The target is a YdeI/OmpD-associated family protein from Actinomycetes.

Target sequence: MRGRHLLGLSNANRQAAGVAIGDEVEVEVELDTQPRVVVEPPDFARALDDDPVARAAYDGLAYSRKREHVRAIESAKSPDTRRRRIEKAIATLRD

Starting antibody Fv, numbered sequentially along each chain: VH: QVQLVQSGAEVKKPGASVKVSCKASGYTFTDDVMHWVRQAPGQGLEWMGYILPDTGNTNYHQNFKDRVTMTRDTSISTAYMELSRLRSDDTAVYYCARSSLGSGEDDRSPPWGQGTTVTVSS VL: DIVMSQSPSSLSASVGDRVTITCKSSQSIEDDYDGIQALAWYQQKPGKSPKLLIYWGSNRESGVPDRFSGSGSGTDFTLTISSLQPEDFATYYCQQNLDDITFGQGTKLEIK

A model of the two together, with the target as the first chain:
């Protein structure tokens, strides 16, 4: 039923849950079938690559922790705030 | 040593344009935000906007949005600010300033250019 | 824009005095992500570029004498000079960069 993004999600499954529809619900959700890779913003990736200790620590994080870092960086309202959040992320990773 | 060296003073007539350059050295030009700030005689500091040198993306303060263009040439590590349709109240010193917040861990030099005086006289 | 209001607009003081300059923002400039105050203080002498004194509300920039200190959070910030020296004659500006940059209007400090 749904193409480019649908998913499964929530509820299920029928869709395979995930399946079908008239209805209501089951669906919205999420799509936990997507790859479990967090795309690194290029500036964050450069900061990680410039700090081998932080890079190793970051690469060892669970998916949800990586996502938290990237969301915080991408939600910054200015480039100065974004750079400050990247610096803080690197410092936290070195601990 | 980080330096921001700006082009020399300019005298312009109303209606003309001015383009100020800011040459960076001592750091990786594309790593930091470049801000432009001006100061009219006897007045405070007024932020005009920024450019991201790596992408060329800009954000202009609403007061300048229809008259300012910020550009850069990464091959010579130089940022530019052009202000068009000049009027006498554009007489000011124009500064480039590199972001001073936490991005340059090995960078301890002043983050401001020396200033470029632009005089708009009728 | 986040408005930055400094007070006083000017003041005169003697060498050795303790001087306090305040800056108020129209909304909180604390970064909700890490609690850092997105506030800087600059010193500017006539004919010169501004010089960074304090960043993130209270951190002294390298090479700045320890008589300069910053404090405050949220919307209320203070720059203190604990024992005024002759070279401290200047205009002082606060600046926020949580969002697009805005400056306070400046405080001119004159030495008696």

All structures and binding outcomes here are computed predictions, untested by experiment.

## Design 1

Lysine goes in place of heavy-chain Asp54, which has no stable target contact, and aspartate in place of light-chain Asn97, which touches target Asp80 and makes backbone hydrogen bonds to Ser78 and Thr81. Predicted affinity falls sharply, and the starting design remains the incumbent. No reliable complex emerges. Repulsion from target Asp80 may contribute, but the two charge changes cannot be separated.

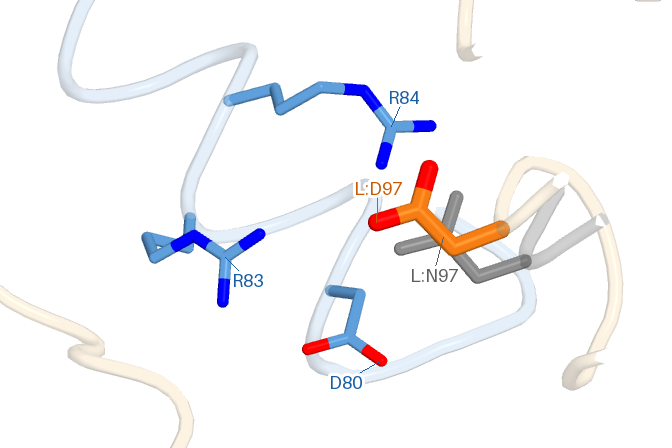
Aspartate in place of light-chain Asn97 near target Asp80, Arg83 and Arg84, with the old side chain gray, the new one orange and target residues blue. Here and below, any dashes link polar atoms that lie close in one sampled model; the text goes by what most predictions agree on, which may be fewer bonds.

## Design 2

The swap is isoleucine in place of heavy-chain Val33, a CDR-H1 residue resting against target Pro79. It comes out ahead in the prediction, and this design becomes the incumbent. Isoleucine keeps the proline contact, while heavy-chain Leu101 now meets target Arg83 and light-chain Asp99 meets target Lys77. The extra carbon may adjust how the antibody sits, bringing other loops closer.

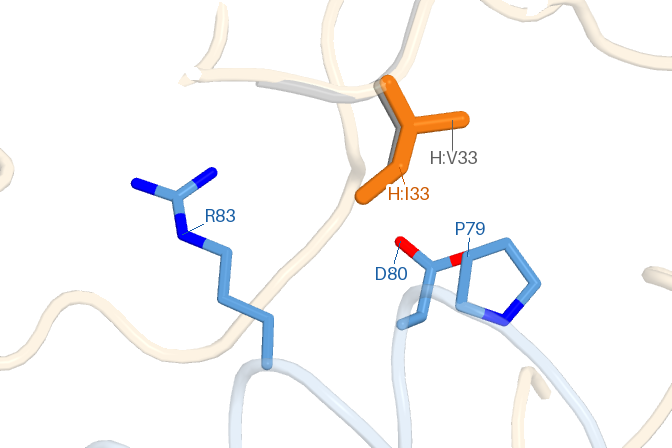
Isoleucine in place of heavy-chain Val33, with target Pro79, Asp80 and Arg83.

## Design 3

Tyrosine goes in place of heavy-chain Ser103, which has no lasting target contact, and histidine in place of light-chain Leu98, which makes backbone hydrogen bonds to target Ser78 and Thr81. The pair is expected to hurt and is dropped. Histidine preserves those bonds, and tyrosine reaches target Arg84. Target Arg83 gains a hydrogen bond from heavy-chain Ser99 but loses heavy-chain Leu101. These mixed changes do not explain the decline.

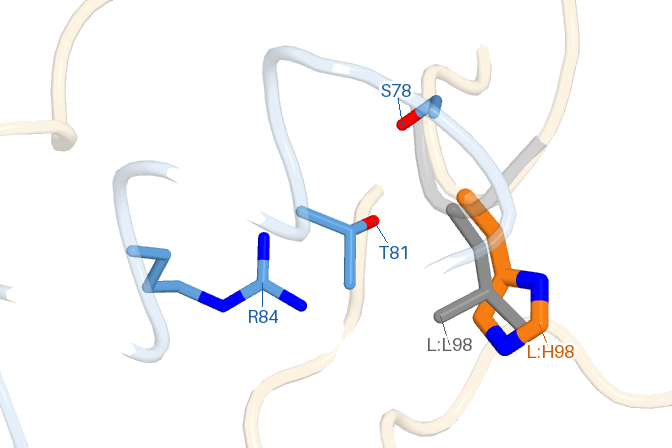
Histidine in place of light-chain Leu98, with target Ser78, Thr81 and Arg84.

## Design 4

Two light-chain acids become neutral: serine in place of Asp31, which forms salt bridges with target Arg84 and Arg85, and asparagine in place of Asp99, which touches target Lys77. The design comes out far behind the incumbent in the prediction, with no dependable bound structure. Losing negative charge opposite basic residues is a likely cause, though either swap could be responsible.

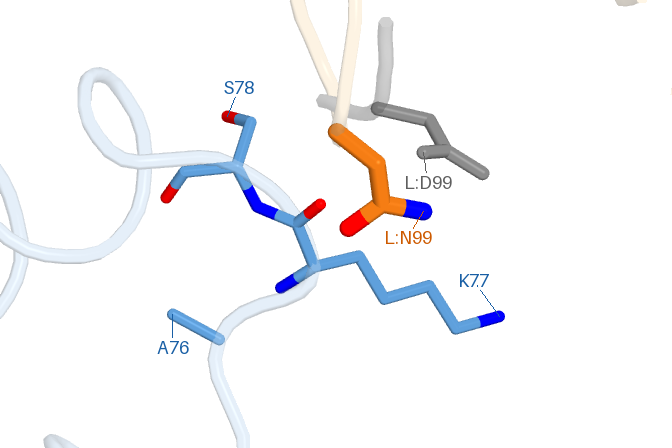
Asparagine in place of light-chain Asp99, overlaid on the incumbent's pose near target Ala76, Lys77 and Ser78.

## Design 5

Arginine goes in place of light-chain Asn97, the CDR-L3 residue contacting target Ser78, Asp80 and Thr81. Predicted affinity is about unchanged, so the incumbent stays. Arginine forms a salt bridge with target Asp80 and keeps the backbone bond to Thr81. However, the bond to Ser78 disappears, as does heavy-chain Leu101's contact with target Arg83. Gain and losses plausibly cancel.

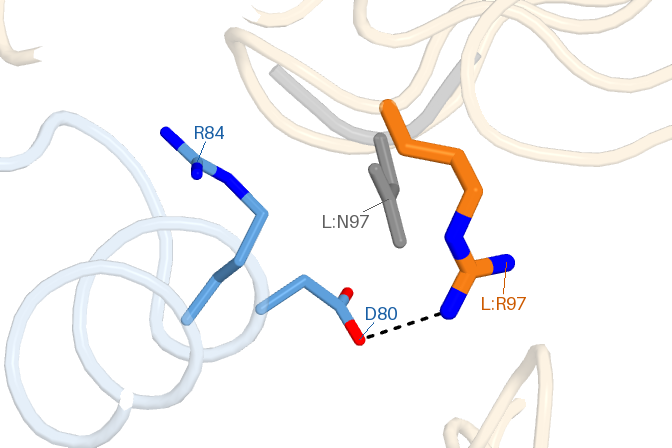
Arginine in place of light-chain Asn97, with target Asp80 and Arg84.

## Design 6

The light chain receives tyrosine in place of Asp34, which lies against target Lys88, and tyrosine in place of Ile101, which only grazes target Asp80. Predicted affinity falls steeply, and neither swap is kept. The complex is too uncertain to assign contacts. Crowding by the rings, or the loss of an acid beside a basic helix, could be the cause.

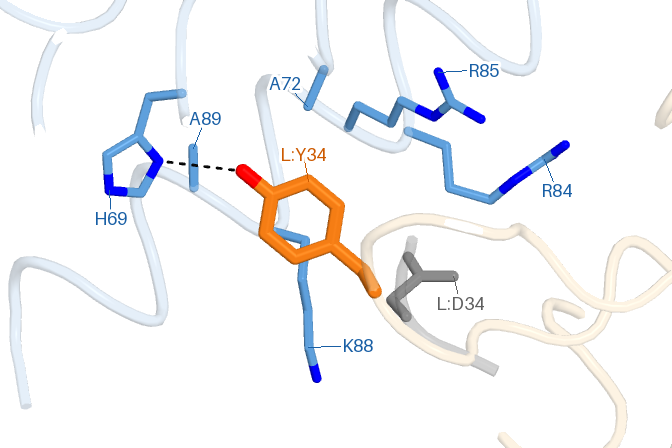
Tyrosine in place of light-chain Asp34, with target residues including Arg84, Arg85 and Lys88.

## Design 7

This design has proline in place of heavy-chain Gly104, which lacks a regular target partner, and asparagine in place of light-chain Tyr33, which rests on target Ala72, Arg85 and Lys88. Together they are expected to hurt badly, and the incumbent stands. No trustworthy binding arrangement is found. Proline may restrict CDR-H3, and asparagine probably cannot cover the ring's surface, but their shares are unknown.

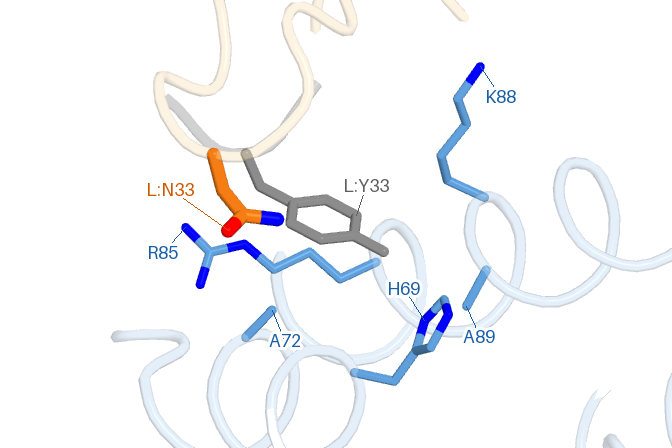
Asparagine in place of light-chain Tyr33, with target residues including Ala72, Arg85 and Lys88.

## Design 8

The same positions take serine in place of heavy-chain Gly104, which has no stable contact, and phenylalanine in place of light-chain Tyr33, which touches target Ala72, Arg85 and Lys88. This pair comes out behind in the prediction and is set aside. Serine finds no partner, and phenylalanine keeps target Ala72 and Arg85 but loses Lys88. The tyrosine hydroxyl may supply useful reach, although serine could also affect its own loop.

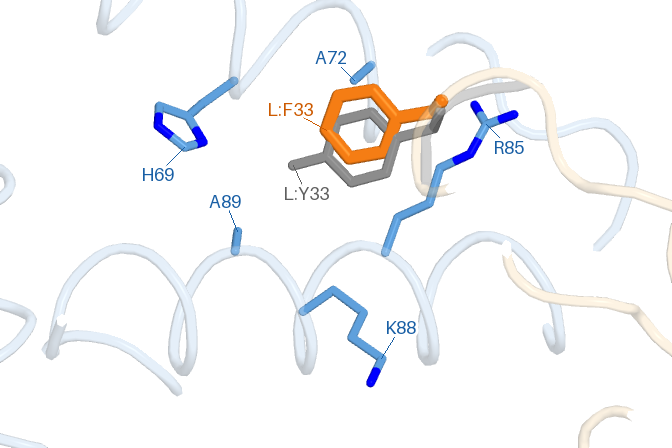
Phenylalanine in place of light-chain Tyr33, near target Ala72, Arg85 and Lys88.

## Design 9

Aspartate in place of light-chain Asn97 is now tried alone, at the position contacting target Ser78, Asp80 and Thr81. Predicted affinity falls, and asparagine stays. Aspartate retains the backbone bonds and adds a salt bridge with target Arg84, but it also sets a negative charge against Asp80. In this setting, the repulsion seems to outweigh the attraction.

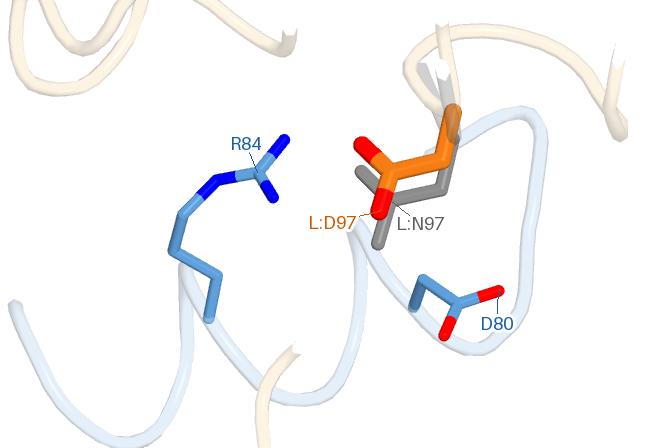
Aspartate in place of light-chain Asn97, with target Asp80 and Arg84.

## Design 10

The heavy chain takes valine in place of Ile33, which touches target Pro79, and glycine in place of Asp54, which in the incumbent forms a salt bridge from CDR-H2 to target Arg46. The combination is expected to hurt and is not carried forward. Valine still meets the proline, but the salt bridge is gone and heavy-chain Leu101 leaves target Arg83. Undoing Design 2 probably costs something, and the missing bridge may add to it.

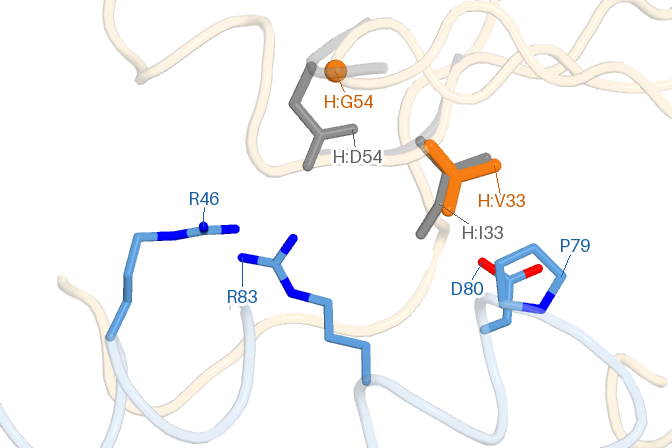
Valine in place of heavy-chain Ile33 and glycine in place of heavy-chain Asp54, with target Arg46, Pro79, Asp80 and Arg83.

## Design 11

Glutamate goes in place of light-chain Asp31, the CDR-L1 acid paired with target Arg84 and Arg85. The prediction puts this design far behind the incumbent and yields no reliable complex. Since the charge is unchanged and the side chain is only one carbon longer, the site appears to depend on exactly where the carboxylate sits, or on the loop shape that aspartate supports.

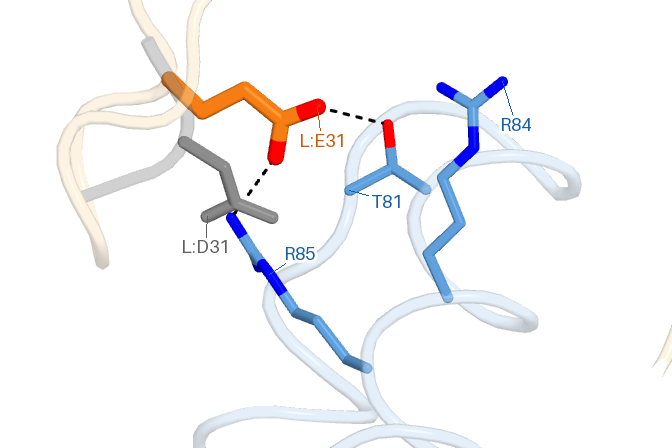
Glutamate in place of light-chain Asp31, with target Thr81, Arg84 and Arg85.

## Design 12

The only swap is serine in place of light-chain Tyr33, whose side chain spans target Ala72, Arg85 and Lys88. Predicted affinity falls, so tyrosine is retained. Serine reaches only target Arg85, while light-chain Asn97 gains a hydrogen bond to target Arg84. That bond apparently cannot make up for the broad surface an aromatic ring covers.

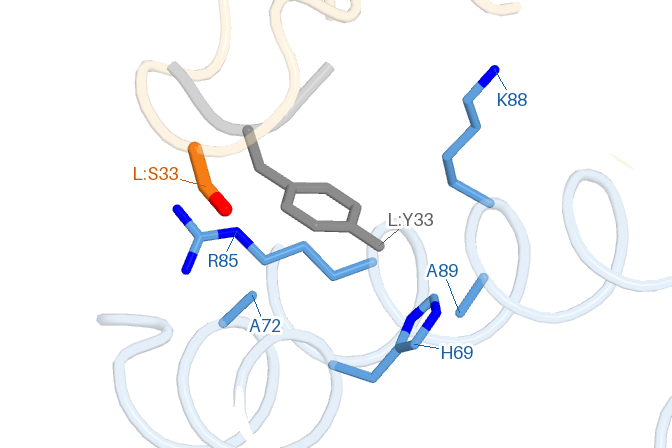
Serine in place of light-chain Tyr33, near target Ala72, Arg85 and Lys88.

## Design 13

In CDR-H3, isoleucine goes in place of heavy-chain Leu101, which leans on target Arg83. The two designs come out about level in the prediction, and the incumbent stays. Isoleucine makes no lasting target contact, which suggests that leucine's contact with the arginine contributes little.

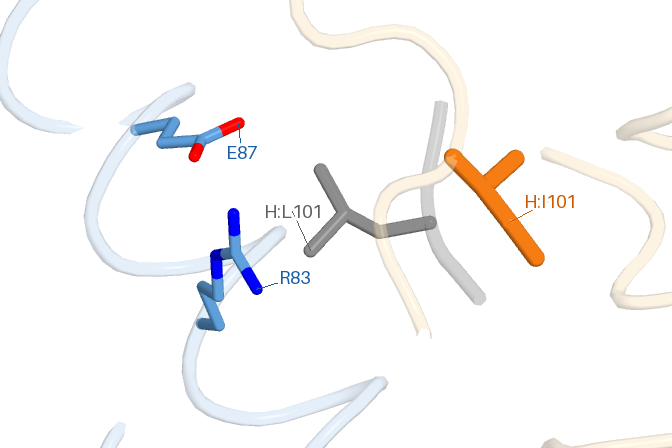
Isoleucine in place of heavy-chain Leu101, with target Arg83 and Glu87.

## Design 14

Valine goes in place of heavy-chain Ile33, which touches target Pro79, and in place of light-chain Ala38, which just brushes target Arg84. Predicted affinity rises, making this the incumbent. Light-chain Val38 now presses against target Arg84, and heavy-chain Val33 meets target Pro79 and Asp80. Heavy-chain Leu101 loses target Arg83, and light-chain Leu98 loses its bond to target Ser78.

Only light-chain Val38 distinguishes this design from the start, so it accounts for the advantage over that sequence, probably by filling space beside the arginine.

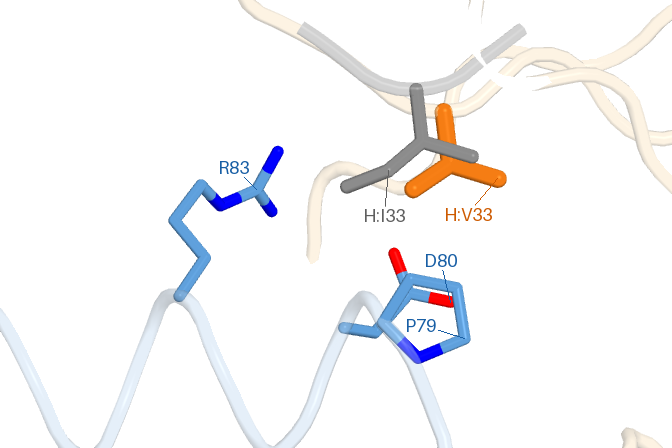
Valine in place of heavy-chain Ile33, with target Pro79, Asp80 and Arg83.

## Design 15

Isoleucine goes in place of heavy-chain Val33, which touches target Pro79 and Asp80, and histidine in place of light-chain Asn97, which contacts target Ser78, Asp80 and Thr81. The pair is expected to hurt greatly and is dropped. Both positions keep their partners, but the antibody shifts on the target. Light-chain Asp31 settles against target Arg84, and light-chain Leu98 regains its bond to target Ser78. The contacts do not explain the loss, though two larger side chains may crowd target Asp80.

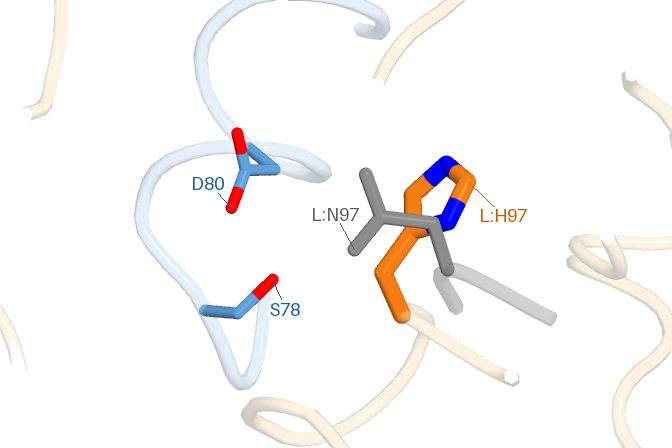
Histidine in place of light-chain Asn97, with target Ser78 and Asp80.

## Design 16

Heavy-chain CDR-H3 takes tyrosine in place of Ser103 and arginine in place of Gly104, neither of which consistently touches the target. The design comes out ahead in the prediction and becomes the incumbent. Tyrosine lies across target Arg84, Glu87 and Lys88, with a backbone hydrogen bond to Glu87. Arginine also touches target Glu87, and heavy-chain Asp107 gains a salt bridge with target Arg83.

There are apparent costs. Heavy-chain Arg98 and Arg104 sit near the like-charged target Arg83, and heavy-chain Asp32 near target Asp80. Heavy-chain Ser99 loses its hydrogen bond to target Asp80, and light-chain Trp56 leaves target Arg84. Wider coverage of the helix probably outweighs these, though neither swap can be credited alone.

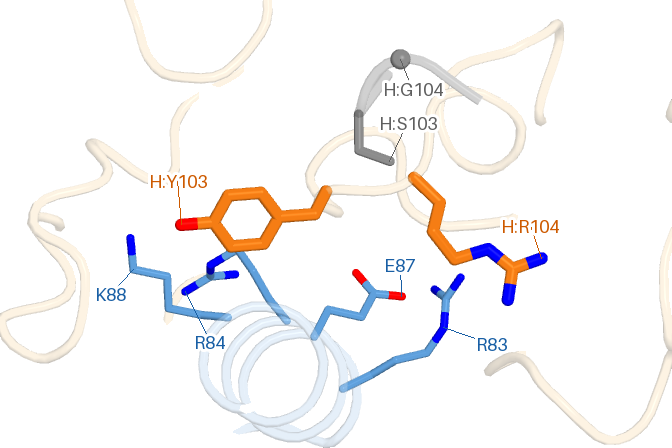
Tyrosine in place of heavy-chain Ser103 and arginine in place of heavy-chain Gly104, with the old binder overlaid on the new pose near target Arg83, Arg84, Glu87 and Lys88.

## Design 17

Glycine goes in place of light-chain Asp34, which now pairs with target Arg84 and touches Lys88, and tyrosine in place of light-chain Leu98, which has backbone bonds to target Ser78 and Thr81. Predicted affinity falls far below the incumbent's. Glycine only skims target Lys88, and tyrosine keeps just the Thr81 bond. Heavy-chain Asp54 loses target Arg46, and heavy-chain Tyr103 loses target Lys88. The missing salt bridges likely matter more than the relief of heavy-chain Arg98 no longer sitting near target Arg83.

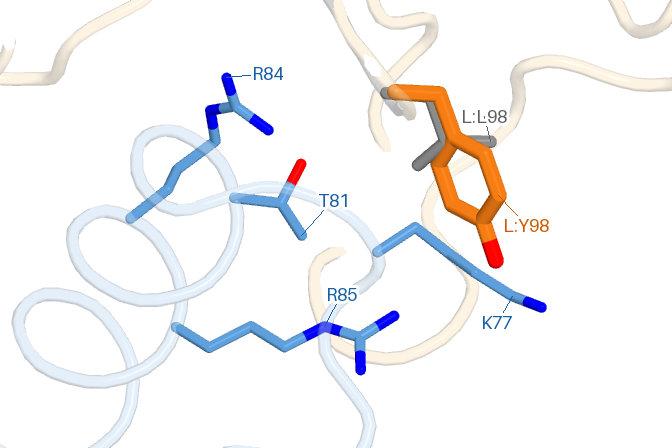
Tyrosine in place of light-chain Leu98, with target Lys77, Thr81, Arg84 and Arg85.

## Design 18

Aspartate goes in place of light-chain Asn97, which in this incumbent still contacts target Ser78, Asp80 and Thr81. Predicted affinity holds roughly steady, and the swap is not adopted. Aspartate again meets the like charge of target Asp80, keeping the bond to Thr81 but not Ser78. Heavy-chain Arg104, absent from Design 9, gains a salt bridge with target Glu87 that may offset the cost.

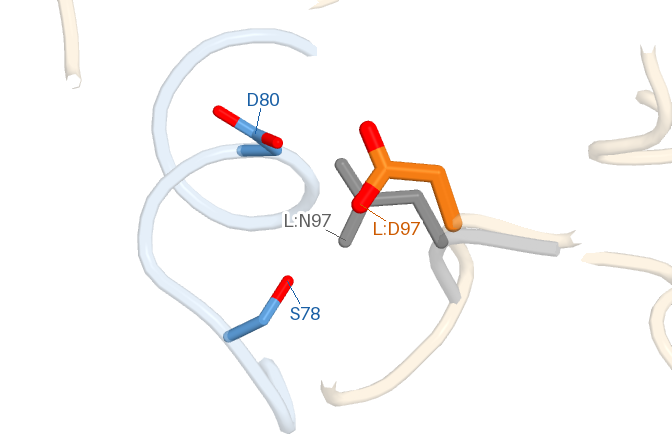
Aspartate in place of light-chain Asn97, with target Ser78 and Asp80.

## What the predictions favor

Design 16 ranks best, far ahead of the start and with a confidently predicted interface. It carries light-chain Val38 and heavy-chain Tyr103 and Arg104.

Final sequence: VH: QVQLVQSGAEVKKPGASVKVSCKASGYTFTDDVMHWVRQAPGQGLEWMGYILPDTGNTNYHQNFKDRVTMTRDTSISTAYMELSRLRSDDTAVYYCARSSLGYREDDRSPPWGQGTTVTVSS VL: DIVMSQSPSSLSASVGDRVTITCKSSQSIEDDYDGIQVLAWYQQKPGKSPKLLIYWGSNRESGVPDRFSGSGSGTDFTLTISSLQPEDFATYYCQQNLDDITFGQGTKLEIK

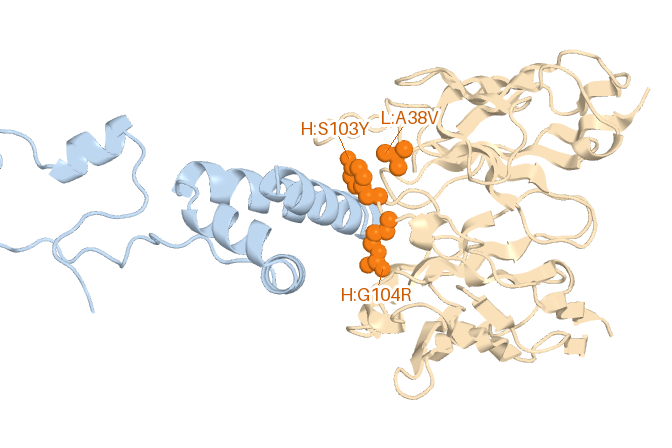
The final complex, with the target pale blue, the binder pale orange and side chains that differ from the start as orange spheres.

The predictions favor an acidic CDR-L1 facing target Arg84, Arg85 and Lys88. On the light chain, that means aspartate specifically at 31 and probably at 34, supported by tyrosine at 33 and valine at 38. Light-chain Asn97 and Leu98 supply backbone bonds to target Ser78 and Thr81, and no design replacing either comes out ahead.

On the heavy chain, the favored arrangement surrounds target Pro79 with Tyr50, Leu52 and a branched hydrophobic residue at 33, while His35 hydrogen-bonds to target Asp80. Acids at heavy-chain 32 and 107 meet target Arg83, and another at 54 meets target Arg46. Heavy-chain Tyr103 and Arg104 together extend the interface to target Glu87.

The predictions argue against lengthening light-chain Asp31, stripping acids from CDR-L1 or shrinking light-chain Tyr33. Beside target Asp80, extra negative charge is neutral at best, and adding bulk from both chains at once is disfavored.